A binder to this site on the bacterial small ribosomal subunit protein bS6 must cover exposed hydrophobic side chains, spread over a β-sheet and an adjoining loop, while accommodating the charged groups among them. Burying the former is generally favorable, but taking water from the latter is costly unless a polar partner replaces it.

The target sequence is: MNKYEAMFIVNPDLPEEERKALFGQINDAVIKNKGAVSQSAVWSEKRKLIFAIKKHQEGVFYLINFNLDPEAITELGRIYKLNENILRVLMLKVK

The starting binder, a 124-residue nanobody, is: QVQLQESGGGLVQAGGSLRLSCTTSGFADSRTAYSWFRQAPGEEREFVGAILGSGEPLDYADSVKGRFTISRDNAKNTFYLQMNSLKTEDTAVYYCAKGDLRNLYLGEEGYDYWGQGTQVTVSS

The two are predicted to dock like this:
């Protein structure tokens, strides 16, 4: 088990209930891969992006801290990449 | 006090290669990101790519993917931009910058320290 941090930039135009569901899906993907989410929070509400991502000029920033076996990171990344409402994900190992 | 210094700019023909260096000072933590930006005359400063302080590449702009590579020399507190297959539209002043990973996509405001810039000119 390694400690990880991930920053998600998500579709800023989602209605509140869809946004909550997306955050739940993000966290559930970690749990489904036998990990554990230790913290989650909106890092920043809607903010202008350095460049448009998937035609969006803005994004909502969601941060999680989690534990996961390193061999599961590739599968986790694949799951997030398939979600059209996740504009970017940046993952880093924390130590 | 200057904390970032670019070098290695110059004149190069289209299709050629050039390597820029950015010498840094101070400590980096696990969230430190280093980035290259560029600015052509009359244009806004454009993100080129970023690397984590540990040396792991984070992202590249679509316009440079596959042609540019960011790397780091941990022993020398230096990170590099290797530019291959250069095009005339790559002509710009190139800046290195230091900031927090969590602010990577917020543009210039996500970076606390900036270099002075180095000119790259690609002739046809």
């Amino acid at each position: 088990m390694n400690k990880y941090e991930a920053m998600f930039i998500v579709n800023p135009d989602l209605p509140e209930e869809e946004r909550k569901a997306l955050f739940g899906q993000i966290n559930d993907a970690v749990i489904k891969n036998k990990g554990a989410v230790s913290q989650s929070a909106v890092w920043s509400e809607k903010r202008k992006l350095i460049f448009a991502i998937k035609k969006h000029q803005e994004g909502v920033f969601y941060l999680i801290n989690f534990n996961l076996d390193p061999e599961a990171i590739t599968e986790l990344g694949r799951i997030y990449k398939l979600n059209e409402n996740i504009l970017r994900v940046l993952m880093l190992k924390v130590k | 006090q200057v904390q970032l210094q670019e070098s290695g700019g110059g004149l190069v023909q289209a299709g050629g290669s050039l390597r820029l260096s950015c010498t840094t000072s101070g400590f980096a933590d696990s969230r430190t990101a280093y980035s290259w930006f560029r600015q052509a005359p009359g244009e806004e400063r454009e993100f080129v790519g970023a690397i984590l302080g540990s040396g792991e590449p984070l992202d590249y702009a679509d316009s440079v993917k596959g042609r540019f590579t960011i790397s780091r020399d941990n022993a020398k507190n230096t990170f590099y931009l290797q530019m291959n297959s250069l095009k005339t539209e790559d002509t710009a002043v190139y800046y290195c910058a230091k900031g927090d990973l969590r602010n990577l996509y917020l543009g210039e405001e996500g970076y606390d320290y900036w270099g002075q810039g180095t000119q790259v000119t690609v002739s046809s």

Numbering is sequential along each chain and follows no antibody scheme. Target residues are identified as such, and all others belong to the binder. Every structure and outcome is computed, and none has been confirmed by experiment. Each step modifies the incumbent, the best design so far, and is compared with it.

## Step 1: Positions 58 and 104

L58I/L104V alters a CDR2 leucine that only grazes target L90 and a CDR3 leucine that rests against it. Per the model, binding moves upward, and the variant becomes the incumbent. I58 now packs against target L90, while V104 keeps only marginal contact. The β-branched pair may fit around that leucine better, though neither change can be credited alone.

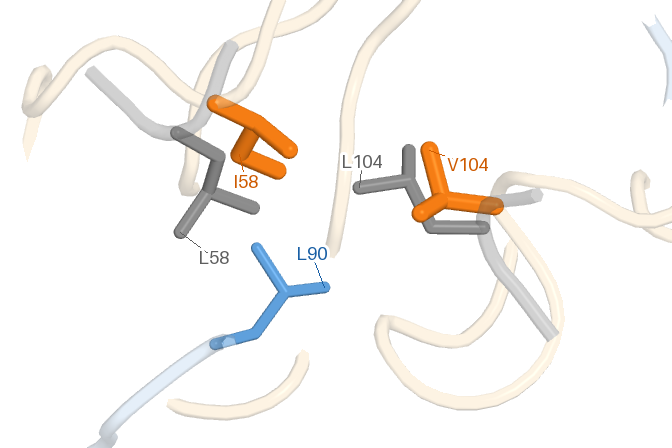
L104V and L58I beside target L90, with old side chains in gray, new ones in orange and the target in blue. Here and below, any dashes link polar atoms that lie close in one sampled model; only those that persist from model to model count as bonds in the text.

## Step 2: Positions 59, 103 and 106

D59Q/N103F/L106Y replaces, respectively, a salt bridge partner of target R88, a light contact with target W43, and a leucine against target R47 and F61. The combination is predicted to reduce affinity and is dropped. F103 and Y106 both engage target W43, but R102 loses it and the salt bridge disappears, losses that may outweigh the gains.

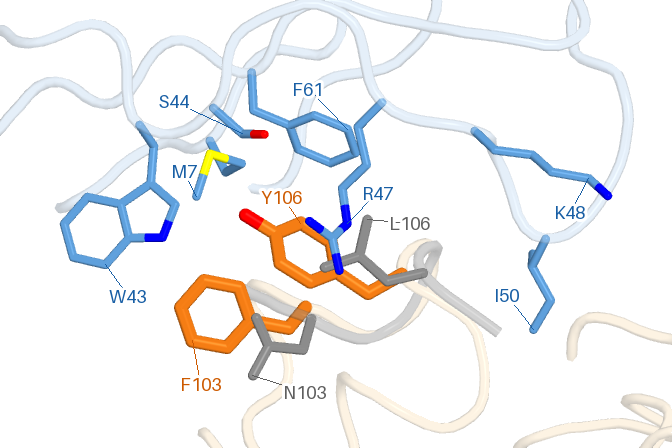
L106Y and N103F near target W43, R47 and F61.

## Step 3: Positions 30, 101 and 105

In S30Y/L101I/Y105I, the original S30 touches target L92, and L101 touches target L90 and L92. Y105 lies among target I9, F51, I53, R88 and L90, hydrogen-bonding to target R88 and, backbone to backbone, to target I50. The variant loses much of its predicted affinity and is set aside. No reliable bound arrangement emerges, so removal of the extensively engaged ring is only a suspected cause.

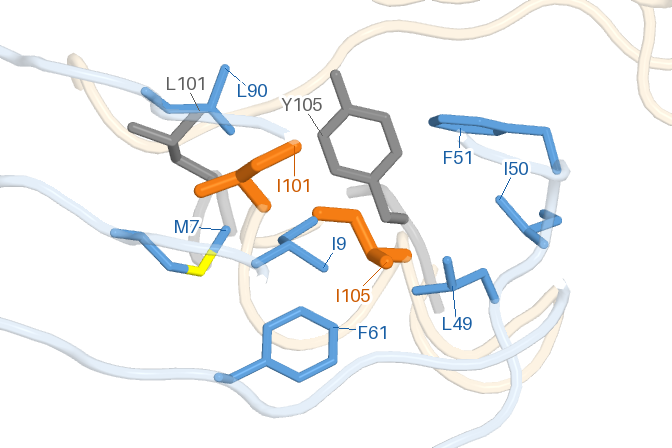
Y105I and L101I with target M7, I9, F51 and L90.

## Step 4: Position 101

L101W enlarges the CDR3 leucine lying on target L90 and L92. With it in place, the modelled binder binds far better, and the change is carried forward. The indole keeps those neighbors and extends to target E5, A6, M7 and L63, probably covering sheet surface that leucine cannot reach.

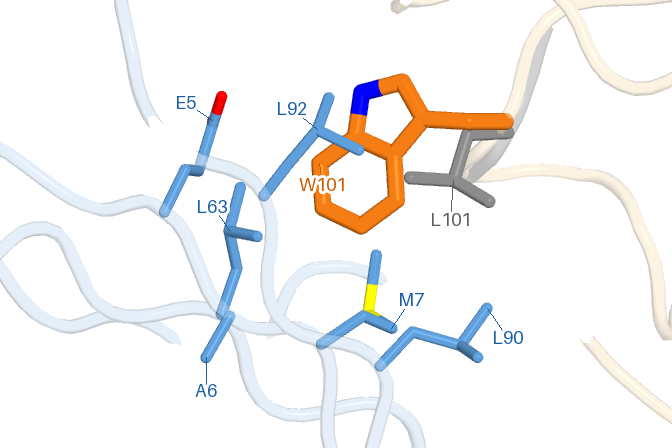
L101W among target E5, A6, M7, L63, L90 and L92.

## Step 5: Positions 101, 106 and 107

W101Y/L106F/G107M changes that tryptophan, the leucine now against target W43, R47 and F61, and a glycine that skims target I50. One would expect this variant to bind more tightly, and it becomes the incumbent. Y101 covers less sheet but hydrogen-bonds to target E5, F106 meets target S44, R47 and F61, and M107 reaches target K48. N103 and Y105 gain hydrogen bonds to target W43 and R88, respectively. Better polar pairing may contribute, but the changes are not separated.

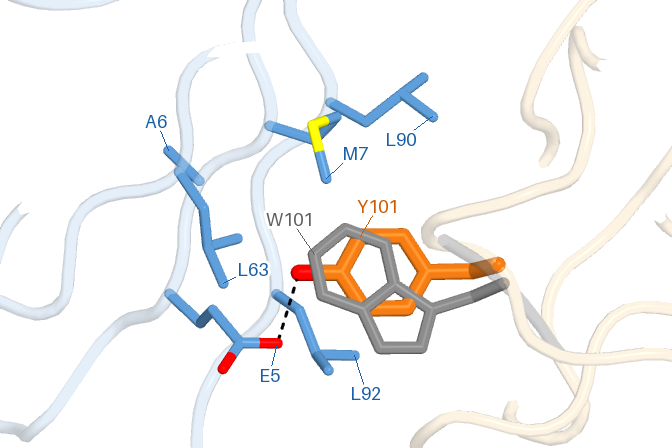
W101Y with target E5, M7, L90 and L92.

## Step 6: Positions 52 and 101

L52F/Y101G enlarges a CDR2 contact with target L92 and removes the side chain spanning target E5, L90 and L92. Predicted engagement fades, so the incumbent stands. F52 adds target L90, but G101 scarcely reaches the sheet and Y105 loses its hydrogen bond to target R88. The added ring apparently cannot compensate for the missing one.

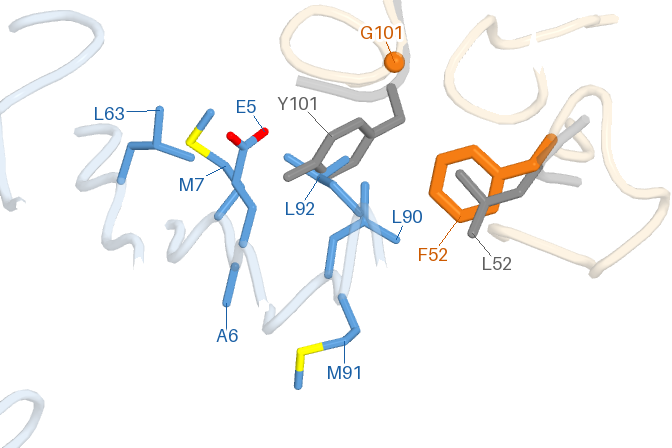
Y101G and L52F near target E5, L90, M91 and L92.

## Step 7: Position 102

R102W replaces a CDR3 arginine lying along target M7, W43 and L63. Per the model, binding moves sharply downward, and arginine stays. W102 touches target E5, M7 and W43, while N103 and Y105 lose their hydrogen bonds to target W43 and R88. A flexible cation may suit this space near a glutamate better than a rigid indole that disturbs its neighbors.

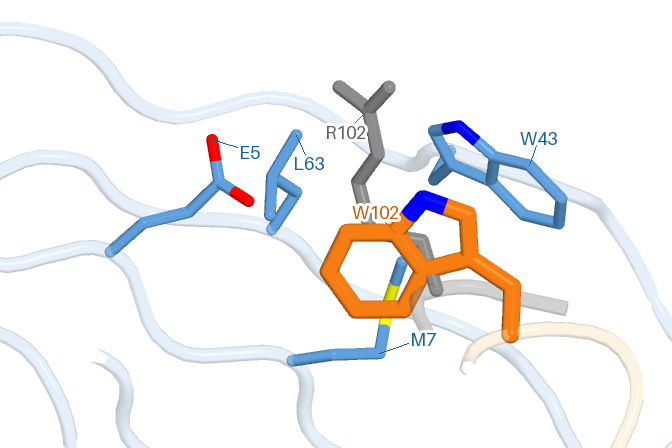
R102W among target E5, M7, W43 and L63.

## Step 8: Positions 59 and 101

D59Y/Y101L changes the aspartate paired with target R88 and the tyrosine bonded to target E5. The pair is computed to be strongly affinity-reducing and is not kept. The complex is too uncertain for contacts to explain this, although leaving both target charges without these partners is a plausible cost.

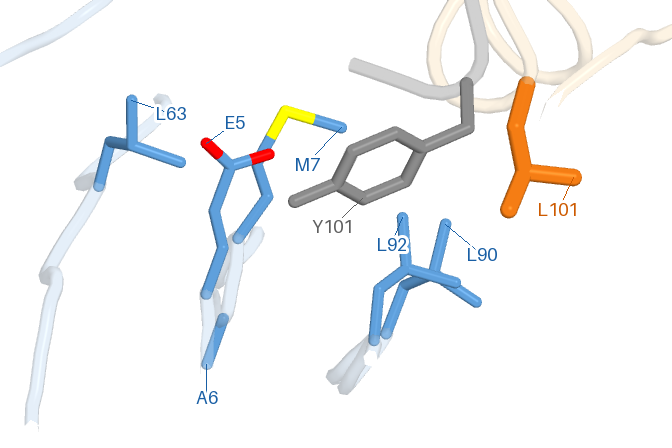
Y101L with target E5, M7, L90 and L92.

## Step 9: Positions 30 and 105

S30D/Y105W alters a CDR1 serine that now only brushes target L92, and the tyrosine enclosed by target I9, F51, I53, F61, R88 and L90. The variant loses predicted affinity and is discarded. W105 retains the backbone bond to target I50, but neither the contact with target I53 nor the hydrogen bond to target R88. The indole may fit less well, though the new charge at 30 could also matter.

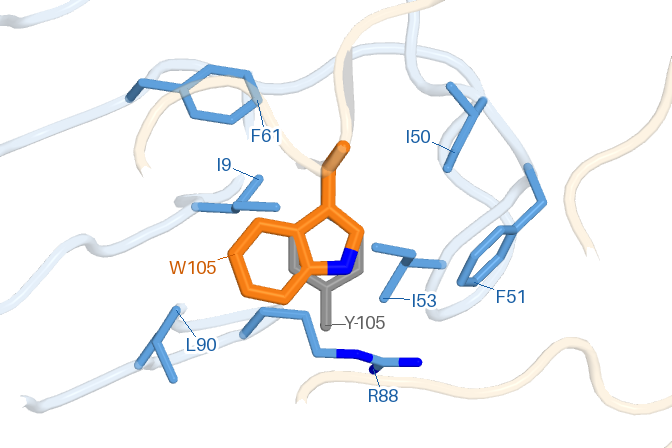
Y105W among target I9, F51, I53, F61 and R88.

## Step 10: Positions 105 and 107

Y105F/M107S removes the hydroxyl from the tyrosine bonded to target R88 and shortens the methionine on target K48. With both in place, the model suggests worse binding, and neither is retained. F105 stays in the hydrophobic cluster but loses target I53 and R88, while S107 falls short of target K48. Either loss could contribute.

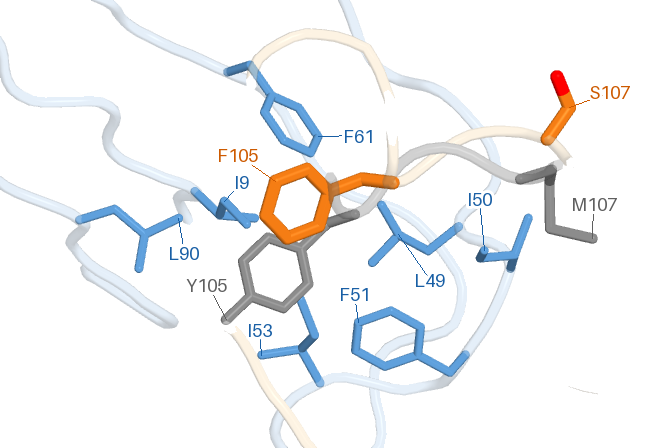
Y105F and M107S near target I9, I50, F51 and F61.

## Step 11: Positions 101, 103 and 106

Y101F/N103S/F106I changes the hydrogen-bond partners of target E5 and W43, along with the ring against target S44, R47 and F61. One would expect far weaker binding, so the incumbent remains. F101 preserves the tyrosine's packing and I106 still meets target R47 and F61, but both hydrogen bonds vanish. Their loss may matter, as may the missing ring at 106.

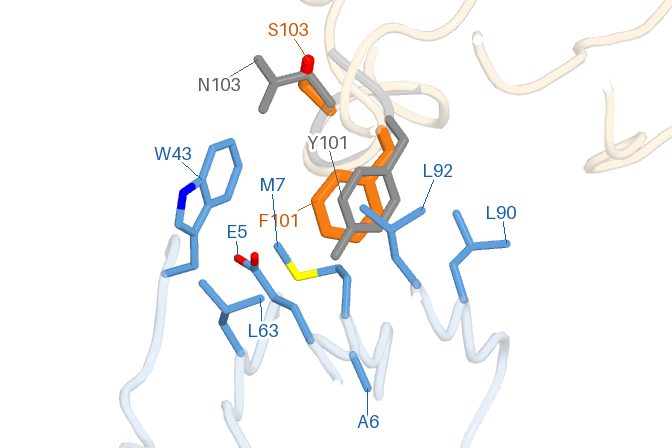
Y101F and N103S with target E5, W43, L90 and L92.

## Step 12: Positions 103, 105 and 106

N103S/Y105F/F106S alters the residues hydrogen-bonded to target W43 and R88, plus the same ring at 106. Modelled engagement fades markedly, and the variant is dropped. Both bonds are lost, and S106 touches only target R47. Neither F105 nor S106 reaches target F61, so poorer hydrophobic cover probably compounds the polar losses.

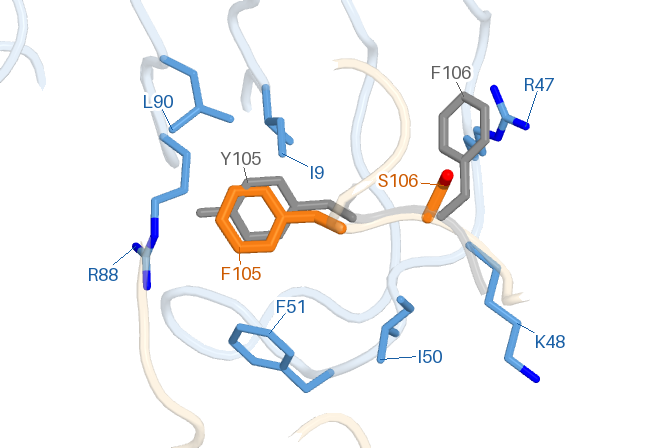
Y105F and F106S near target R47, I50, F51 and R88.

## Step 13: Position 58

I58F puts a ring in place of the CDR2 isoleucine against target L90. Per the model, binding moves downward, and isoleucine is retained. F58 still meets that leucine, but L52 leaves target L92 and Y105 loses its hydrogen bond to target R88, suggesting that the extra bulk unsettles nearby contacts.

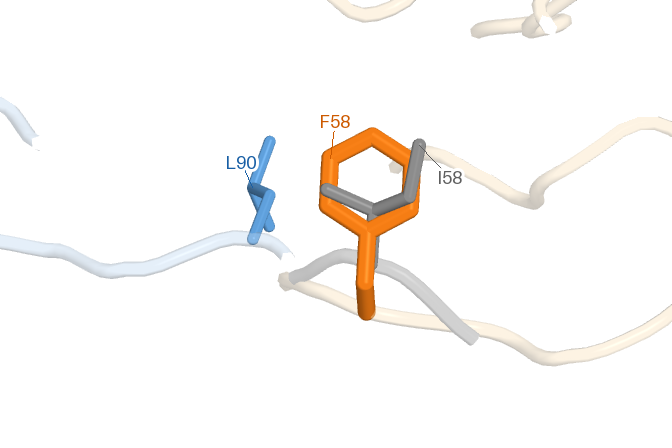
I58F beside target L90.

## Step 14: Position 107

M107Q exchanges the methionine on target K48 for a polar residue of similar length. The change is predicted to be roughly affinity-neutral, and the incumbent keeps its place. Q107 lies against target K48 and I50, which suggests that this loop contact does not require a hydrophobic side chain.

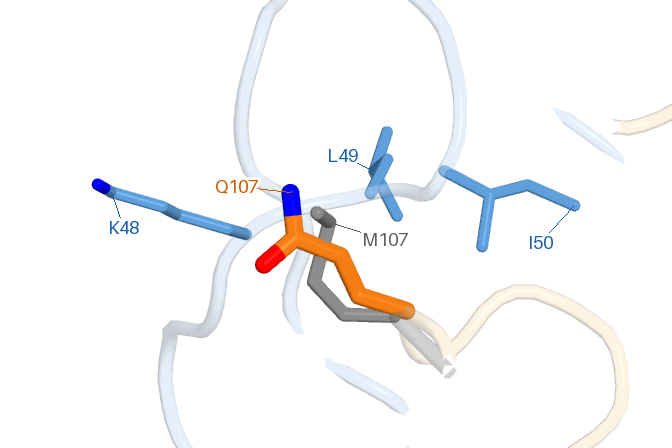
M107Q alongside target K48, L49 and I50.

## Step 15: Positions 31 and 106

R31V/F106L replaces the CDR1 arginine salt-bridged to target E5 and the ring against target S44, R47 and F61. The variant loses computed affinity and is not adopted. L106 gives up target S44. R102 takes over the salt bridge but leaves target L63, and N103 loses its bond to target W43, so the compensation appears incomplete.

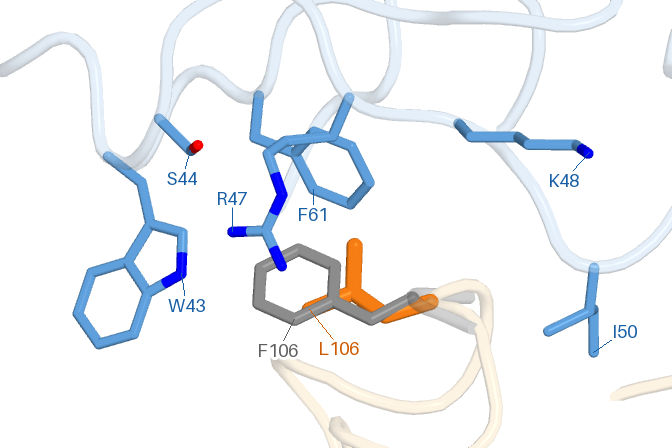
F106L near target W43, S44, R47 and F61.

## Step 16: Positions 105 and 106

Y105F/F106T changes the tyrosine bonded to target R88 and the adjacent phenylalanine, both of which touch target F61. One would expect much weaker binding, and the incumbent is unchanged. F105 loses that bond along with target I53 and F61, T106 misses target S44, and N103 no longer bonds to target W43. The two original rings may support each other's placement.

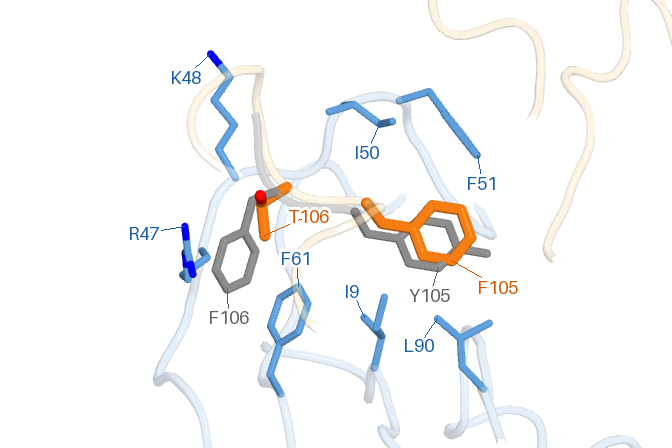
Y105F and F106T with target I9, R47, F51 and F61.

## What the predictions favor

The best design overall comes from step 5. It carries L58I/L101Y/L104V/L106F/G107M and is predicted to bind far better than the start, with a confidently modelled interface.

Its sequence is: QVQLQESGGGLVQAGGSLRLSCTTSGFADSRTAYSWFRQAPGEEREFVGAILGSGEPIDYADSVKGRFTISRDNAKNTFYLQMNSLKTEDTAVYYCAKGDYRNVYFMEEGYDYWGQGTQVTVSS

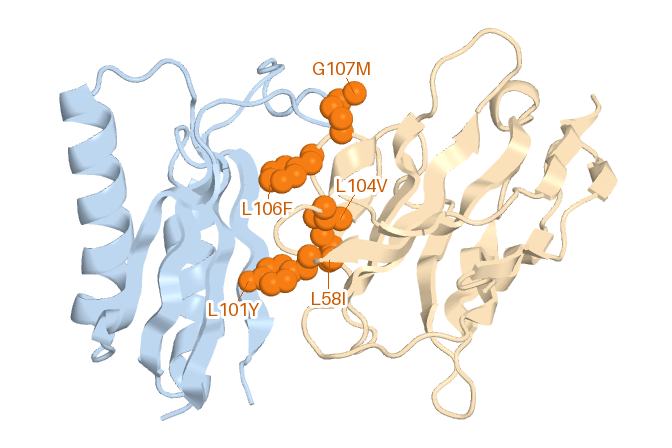
The final complex, with the target in pale blue, the binder in pale orange and side chains that differ from the start as orange spheres.

The predictions favor an interface carried by CDR3, combining aromatic cover with polar partners for the target's charges. Position 101 does best with a large ring, either tryptophan for its reach across the sheet or tyrosine, which also bonds to target E5. Arginine is strongly preferred to tryptophan at 102. Tyrosine at 105 fills the cluster around target I9 and F51 while bonding to target R88, flanked by N103 on target W43 and F106 on target R47 and F61. These last three preferences rest on combined changes.

Around this core, the favored design pairs R31, D59 and E109 with target E5, R88 and R47, respectively, and lays framework F37 and F47 against target I50, although E109 and the framework are never varied. Isoleucine suits 58, and either methionine or glutamine serves at 107. The predictions argue against bulky rings at 58 and 102, against shrinking the aromatics at 101, 105 and 106, and against giving up salt bridges or hydrogen bonds for hydrophobic contact alone.